Scientist: A lone cysteine sits among asparagines and glutamates on one strand of this target, a cold-shock protein from Lactobacillaceae. The binder is an antibody Fv, numbered sequentially along each chain.

The target sequence is: MFTGKVTNFDAKKGYGFIEDEKGERYFAFITSFKNRDEKRIVNNCEVEFEVAPGLKGPQAVNINLL

The starting Fv is: VH: EVQLVESGGGLVQPGGSLRLSCAASGFDIDDYIMHWVRQSPGKGLEWVARIHPSNGITRYADSVKGRFTISADTSKNTAYLQMNSLRAEDTAIYYCSRPTDSGYPSMGYWGQGTLVTVSS VL: DIQMTQSPILLSASVGDRVTITCRASQDRWNDVAWYQQRTNGSPRLLIYSATNLQSGVPSRFSGSRSGTDFTLTISSLQPEDEADYYCQQSHGGRYTFGAGTKVEIK

What are we judging its mutants by?

Colleague: Every structure and every effect is computed, with no laboratory measurement behind it. Each mutant is compared with the parent sequence, meaning the best design so far. The starting Fv has no reliably predicted position on the target.

Scientist: Would heavy-chain Gly103→Ile/light-chain Trp30→Tyr hurt how this binder sticks to the target?

Colleague: Yes, it's predicted to hurt. CDR-H3 trades a flexible glycine for a branched, hydrophobic residue, and CDR-L1 gets a smaller aromatic ring. Neither parent nor mutant docks convincingly, so contacts can't explain the loss.

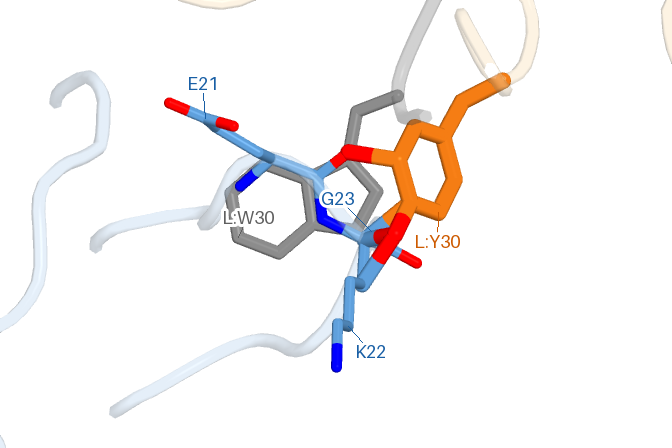
Light-chain Trp30→Tyr near target Glu21, Lys22 and Gly23, with the old side chain in gray, the new one in orange and target residues in blue. These views use one predicted model apiece and draw its polar contacts as dashes; some don't hold up in repeat predictions, and the text doesn't count them.

Scientist: Does heavy-chain Ser54→Thr/light-chain Gly93→Tyr represent an improvement in binding?

Colleague: No, a predicted regression. It adds a methyl group in CDR-H2 and a whole phenol ring in CDR-L3. The placement stays uncertain, and neither substitution can be singled out.

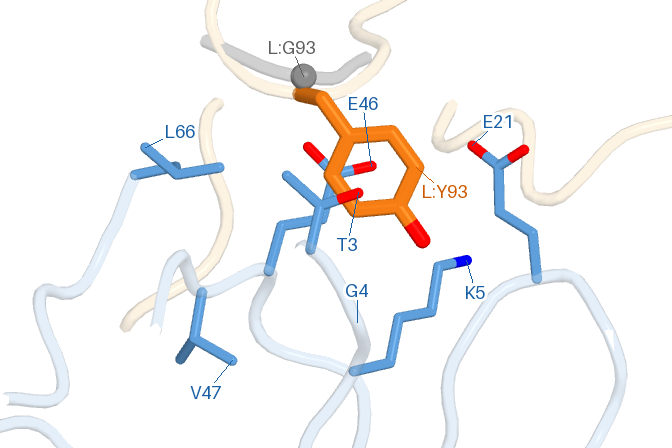
Light-chain Gly93→Tyr with target residues including Thr3, Lys5, Glu21 and Glu46.

Scientist: Should heavy-chain Asn55→Tyr be considered a downgrade from the parent sequence?

Colleague: Yes, a downgrade in the predictions. A compact amide in CDR-H2, able to donate and accept hydrogen bonds, becomes a bulky aromatic. There is no trustworthy interface to show why that costs anything.

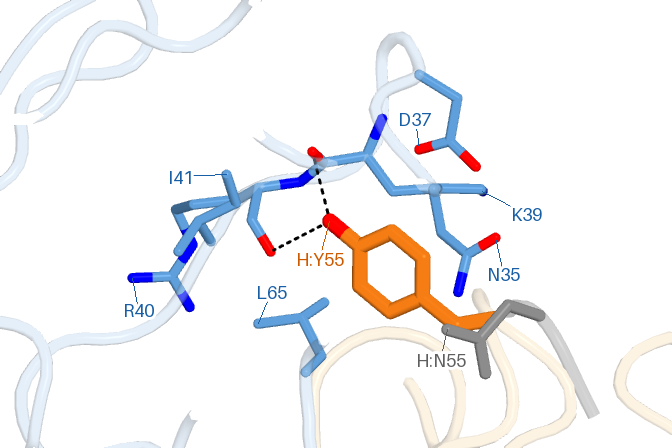
Heavy-chain Asn55→Tyr with target residues including Asn35, Asp37, Arg40 and Leu65.

Scientist: How would you rate light-chain Trp30→Gln?

Colleague: Harmful, most likely. Glutamine gives up the broad indole face that makes tryptophan good at covering protein surfaces. That could matter, but with the docking unresolved it is only a guess.

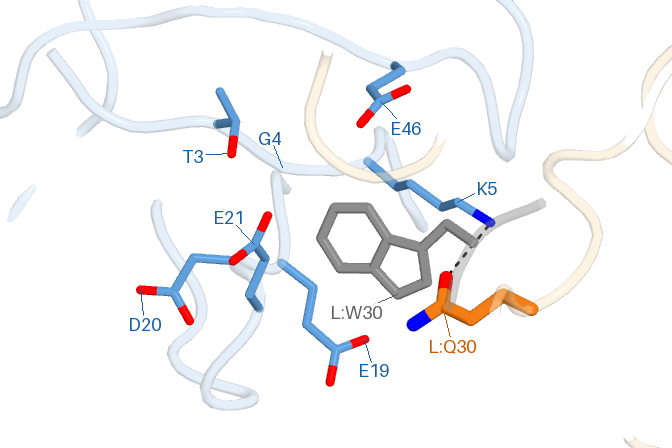
Light-chain Trp30→Gln with target residues including Thr3, Lys5, Glu21 and Glu46.

Scientist: Does heavy-chain Asn55→Thr/Gly103→Ser leave the affinity intact?

Colleague: No, predicted affinity drops. Both new residues are small and carry hydroxyls, one in CDR-H2 and one in CDR-H3. The Fv still finds no definite seat, and either could be responsible.

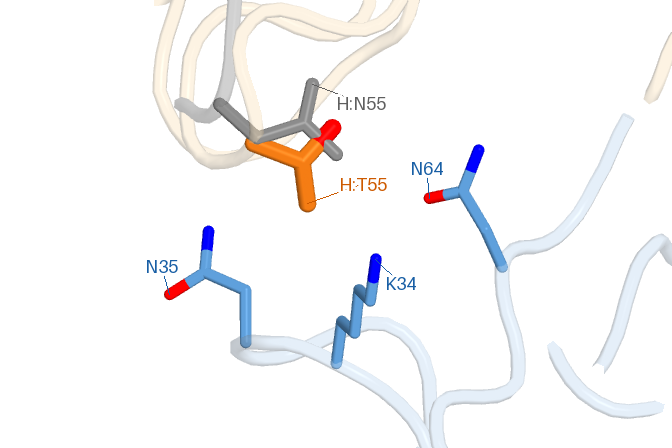
Heavy-chain Asn55→Thr beside target Lys34, Asn35 and Asn64.

Scientist: Would heavy-chain Arg59→His/Gly103→Met be a stronger or a weaker candidate?

Colleague: Weaker, it seems from the prediction. CDR-H2 loses a long, positively charged side chain while CDR-H3 gains a flexible, hydrophobic one. No dependable contacts emerge to account for it.

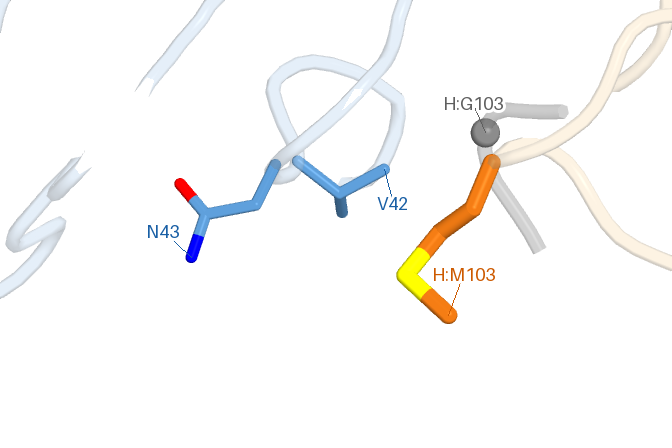
Heavy-chain Gly103→Met beside target Val42 and Asn43.

Scientist: Would heavy-chain Asp30→Ser/Ile33→Phe hurt binding?

Colleague: Yes, it's expected to. This removes a negative charge from CDR-H1 and enlarges a hydrophobic residue in the same loop, and the binding mode remains undefined.

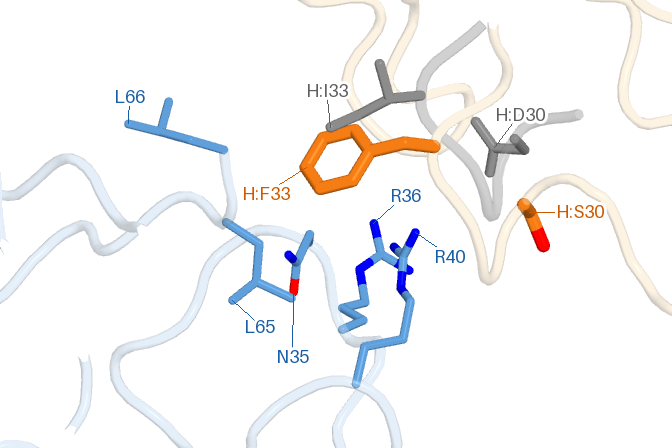
Heavy-chain Asp30→Ser/Ile33→Phe with target Asn35, Arg36, Arg40, Leu65 and Leu66.

Scientist: Is light-chain Gly93→Trp an improvement?

Colleague: No, a computed regression. Both mutants with an aromatic at this CDR-L3 position fare worse. The loop may need glycine's small size or backbone freedom, though neither model is firm enough to confirm that.

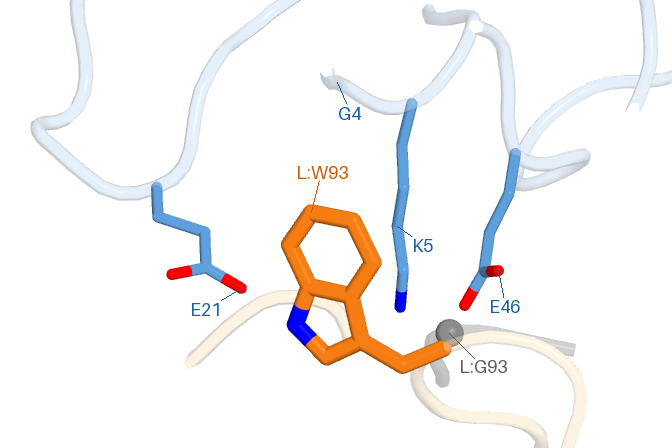
Light-chain Gly93→Trp with target Gly4, Lys5, Glu21 and Glu46.

Scientist: Does heavy-chain Tyr32→Asp/light-chain Arg29→Val count as a downgrade?

Colleague: Yes, it's modelled as one. CDR-H1 gains an acid and CDR-L1 loses a base, making the Fv more negative. I can't tie the result to any contact, because the complex is still ill-defined. The starting Fv remains the parent sequence.

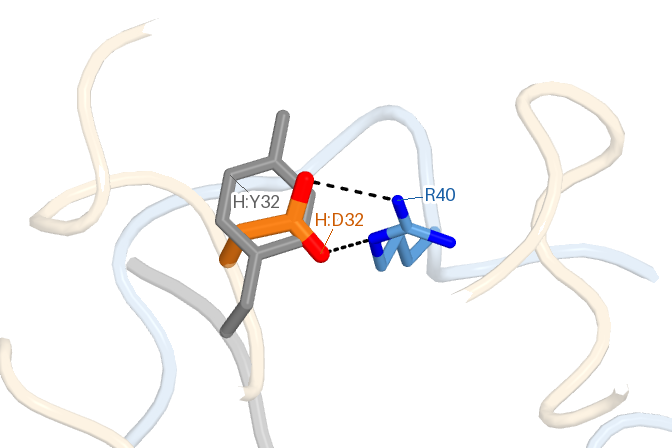
Heavy-chain Tyr32→Asp near target Arg40.

Scientist: What is your rating for heavy-chain Asp30→Tyr/Asp31→Tyr?

Colleague: Beneficial, most likely, and the prediction now places the Fv with some confidence. In CDR-H1, Tyr30 lies against target Asp37 and hydrogen-bonds to it, while Tyr31 brushes target Asp37, Glu38 and Arg40. Removing adjacent carboxylates may ease repulsion from those target acids, and the rings offer surface for packing. We can't divide the credit, and both substitutions go into the new parent sequence.

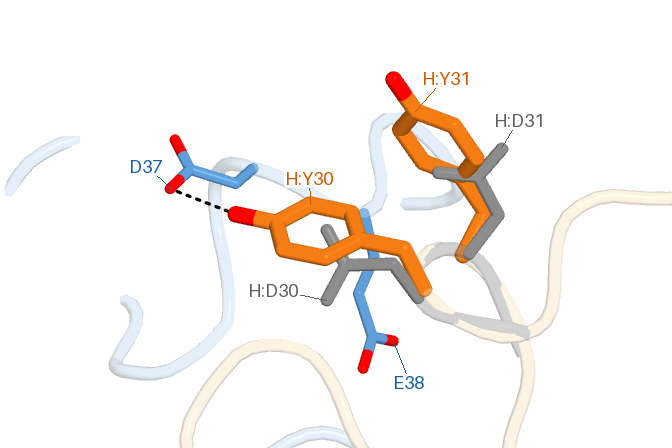
Heavy-chain Asp30→Tyr/Asp31→Tyr beside target Asp37 and Glu38.

Scientist: Is affinity preserved with heavy-chain Tyr31→Leu/Gly103→Tyr?

Colleague: No, predicted affinity drops sharply, and the defined binding mode disappears. In the parent, Tyr31 grazes the target around Arg40, and Gly103 lies lightly against target Arg40, Val42 and Cys45. Leucine may be a poor replacement for the ring, or a tyrosine in CDR-H3 may crowd that close approach. This mutant can't distinguish the two.

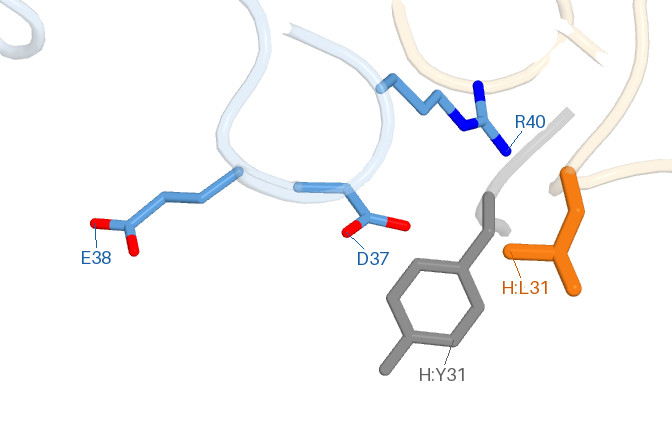
Heavy-chain Tyr31→Leu with target Asp37, Glu38 and Arg40.

Scientist: Does heavy-chain Ser54→Phe make a stronger or a weaker candidate?

Colleague: Neither; it seems equivalent in the prediction. The serine only skims target Asn35 and Glu38, whereas phenylalanine rests on Asn35 and Asp37. Heavy-chain Tyr31 also settles onto target Arg40, and heavy-chain Ile33 onto target Leu66. But heavy-chain Arg50 comes off Leu66, and heavy-chain His52 leaves target Leu65, moving its hydrogen bond to the Leu66 backbone. The gains and losses may cancel, and the parent keeps Ser54.

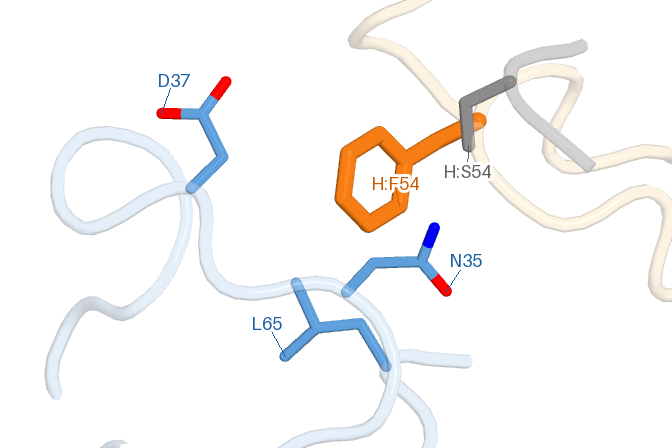
Heavy-chain Ser54→Phe with target Asn35, Asp37 and Leu65.

Scientist: Would heavy-chain Ser54→Arg/Asn55→Thr hurt the interaction?

Colleague: Yes, it's predicted to hurt badly, leaving no credible docking. In the parent, Asn55 hydrogen-bonds to the backbone of target Lys34, which a shorter, branched threonine might not reach. Arginine might also be unwelcome near target Lys34 and Arg36. Bulk alone at position 54 seems an unlikely cause, since phenylalanine is tolerated.

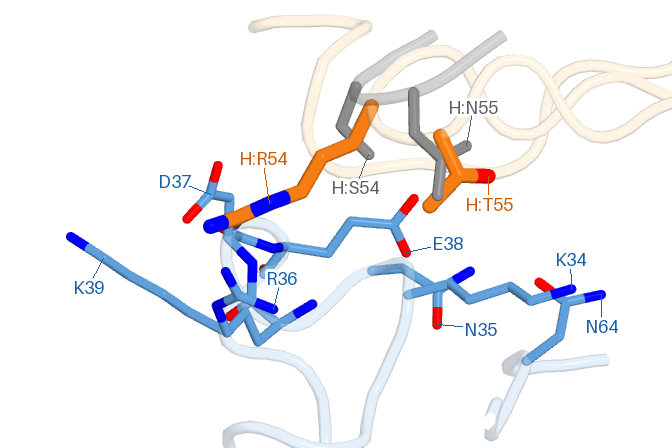
Heavy-chain Ser54→Arg/Asn55→Thr with the target stretch from Lys34 to Lys39, and Asn64.

Scientist: Does heavy-chain Tyr32→Gly improve binding?

Colleague: No; predicted binding is neither better nor worse. Tyr32 has only a glancing contact with target Arg40, and glycine makes no lasting one, but neighboring Tyr31 now leans on that arginine. Heavy-chain His52 loses its hydrogen bond to target Leu65, and heavy-chain Asn55 and Ile57 let go of target Lys34. The ring at 32 looks dispensable, though removing it gains nothing, so it stays.

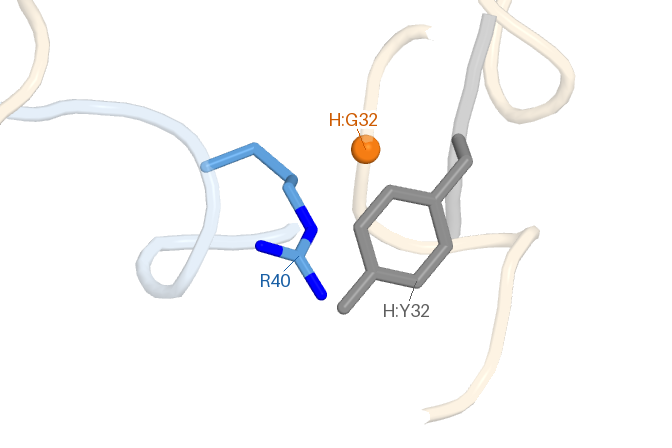
Heavy-chain Tyr32→Gly near target Arg40.

Scientist: Should we consider heavy-chain His52→Arg/Gly103→Ser a downgrade?

Colleague: No, a predicted upgrade. In CDR-H2, His52 packs against target Glu38 and Leu65, hydrogen-bonding to Glu38 and the Leu65 backbone. Arg52 instead lies along target Leu65 and Leu66 and bonds to the Leu66 backbone. Arginine plausibly suits this end of the chain, with a long aliphatic stem for the leucines and a hydrogen-bonding tip. Ser103 has no stable contact, where glycine had light ones.

The Fv shifts as well. Heavy-chain Asn55 and Ile57 leave target Lys34 for the Leu65 backbone and Leu66, respectively. Heavy-chain Tyr31 packs against target Arg40, and heavy-chain Tyr104 loses target Asn44. The contacts point toward Arg52, but its effect isn't isolated. Both substitutions are carried forward.

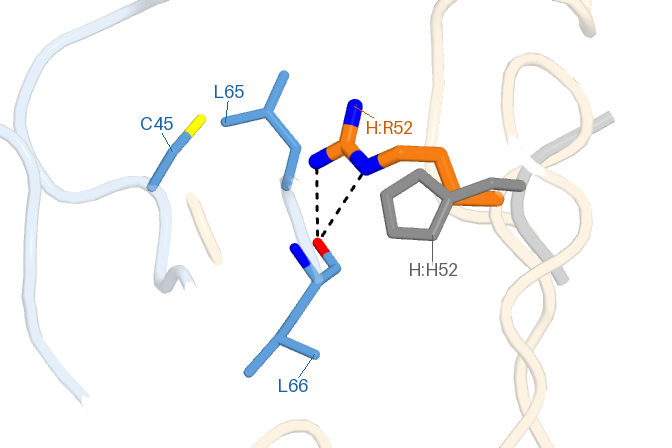
Heavy-chain His52→Arg with target Cys45, Leu65 and Leu66.

Scientist: How do you rate heavy-chain Tyr30→Asp?

Colleague: Beneficial, most likely, according to the prediction. In the shifted complex, Tyr30 merely brushes target Asn35. Aspartate forms a salt bridge with target Arg40 and hydrogen-bonds to it through its own backbone. Heavy-chain Asn55 now packs against and bonds to target Asp37, and heavy-chain Ser103 bonds to the backbone of target Asn43. Heavy-chain Ile57 does lose target Leu66, and light-chain Arg29 loses a hydrogen bond to the backbone of target Glu21.

This restores the starting residue, so its value appears to depend on context. With Tyr31, Arg52 and Ser103 in place, the aspartate seems positioned to use its charge. The substitution is kept.

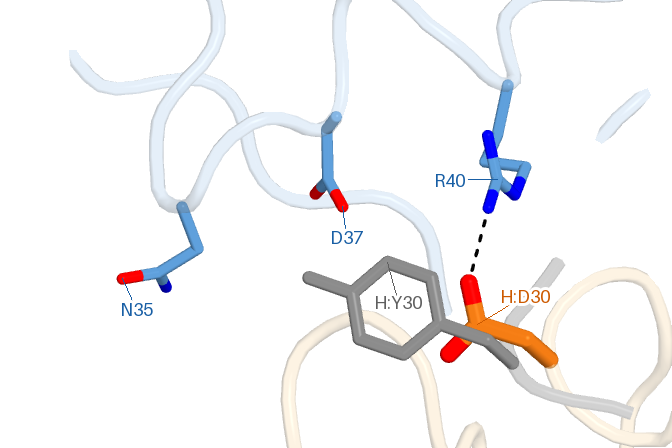
Heavy-chain Tyr30→Asp with target Asn35, Asp37 and Arg40.

Scientist: Which design comes out best overall?

Colleague: That one, which differs from the start by heavy-chain Asp31→Tyr/His52→Arg/Gly103→Ser. Its predicted binding is far better than the starting Fv's, although confidence in the interface is only moderate.

Its sequence is: VH: EVQLVESGGGLVQPGGSLRLSCAASGFDIDYYIMHWVRQSPGKGLEWVARIRPSNGITRYADSVKGRFTISADTSKNTAYLQMNSLRAEDTAIYYCSRPTDSSYPSMGYWGQGTLVTVSS VL: DIQMTQSPILLSASVGDRVTITCRASQDRWNDVAWYQQRTNGSPRLLIYSATNLQSGVPSRFSGSRSGTDFTLTISSLQPEDEADYYCQQSHGGRYTFGAGTKVEIK

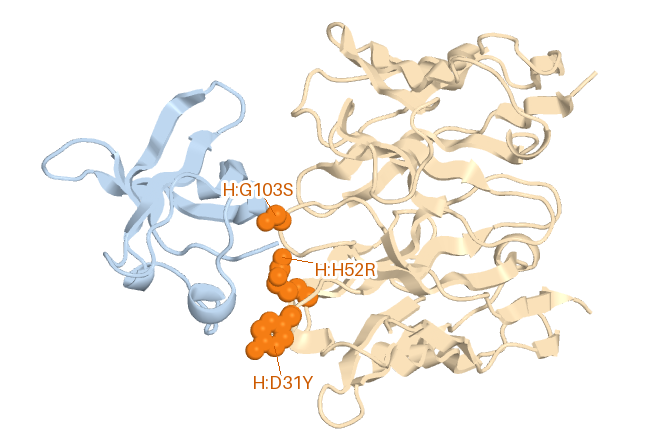
The whole final complex, with the target in pale blue, the binder in pale orange and the side chains that differ from the start as orange spheres.

Scientist: So what does this target want from a binder?

Colleague: The predictions favor an acid and an aromatic working together on target Arg40, as heavy-chain Asp30 and Tyr31 do. They favor long side chains against target Leu65 and Leu66, supplied by heavy-chain Arg52, with Arg50 helping on Leu66. Small polar residues fill in, with heavy-chain Asn55 reaching target Asp37 and the Leu65 backbone, and heavy-chain Ser103 bonding to target Asn43 and Asn44. Heavy-chain Ile57 packs against target Asn64, and heavy-chain Arg59 pairs with target Glu48.

On the light chain, the modelled interface uses a broad aromatic, Trp30, spread over target Thr3 to Lys5, Asp20, Glu21 and Glu46. Light-chain Arg29 and His92 engage target Glu21, and the backbone of light-chain Gly93 bonds to target Glu46. Light-chain Asp32 pairs with target Lys5, though it sits close to the like charge of Glu46.

The predictions argue against replacing light-chain Trp30 or heavy-chain Asn55, and against bulky residues at light-chain 93 or heavy-chain 103. Those warnings are tentative, since they come from paired substitutions or poorly defined complexes. Extra packing at heavy-chain 54 brings no predicted gain, and a charge appears most useful where the docking puts an opposite charge within reach.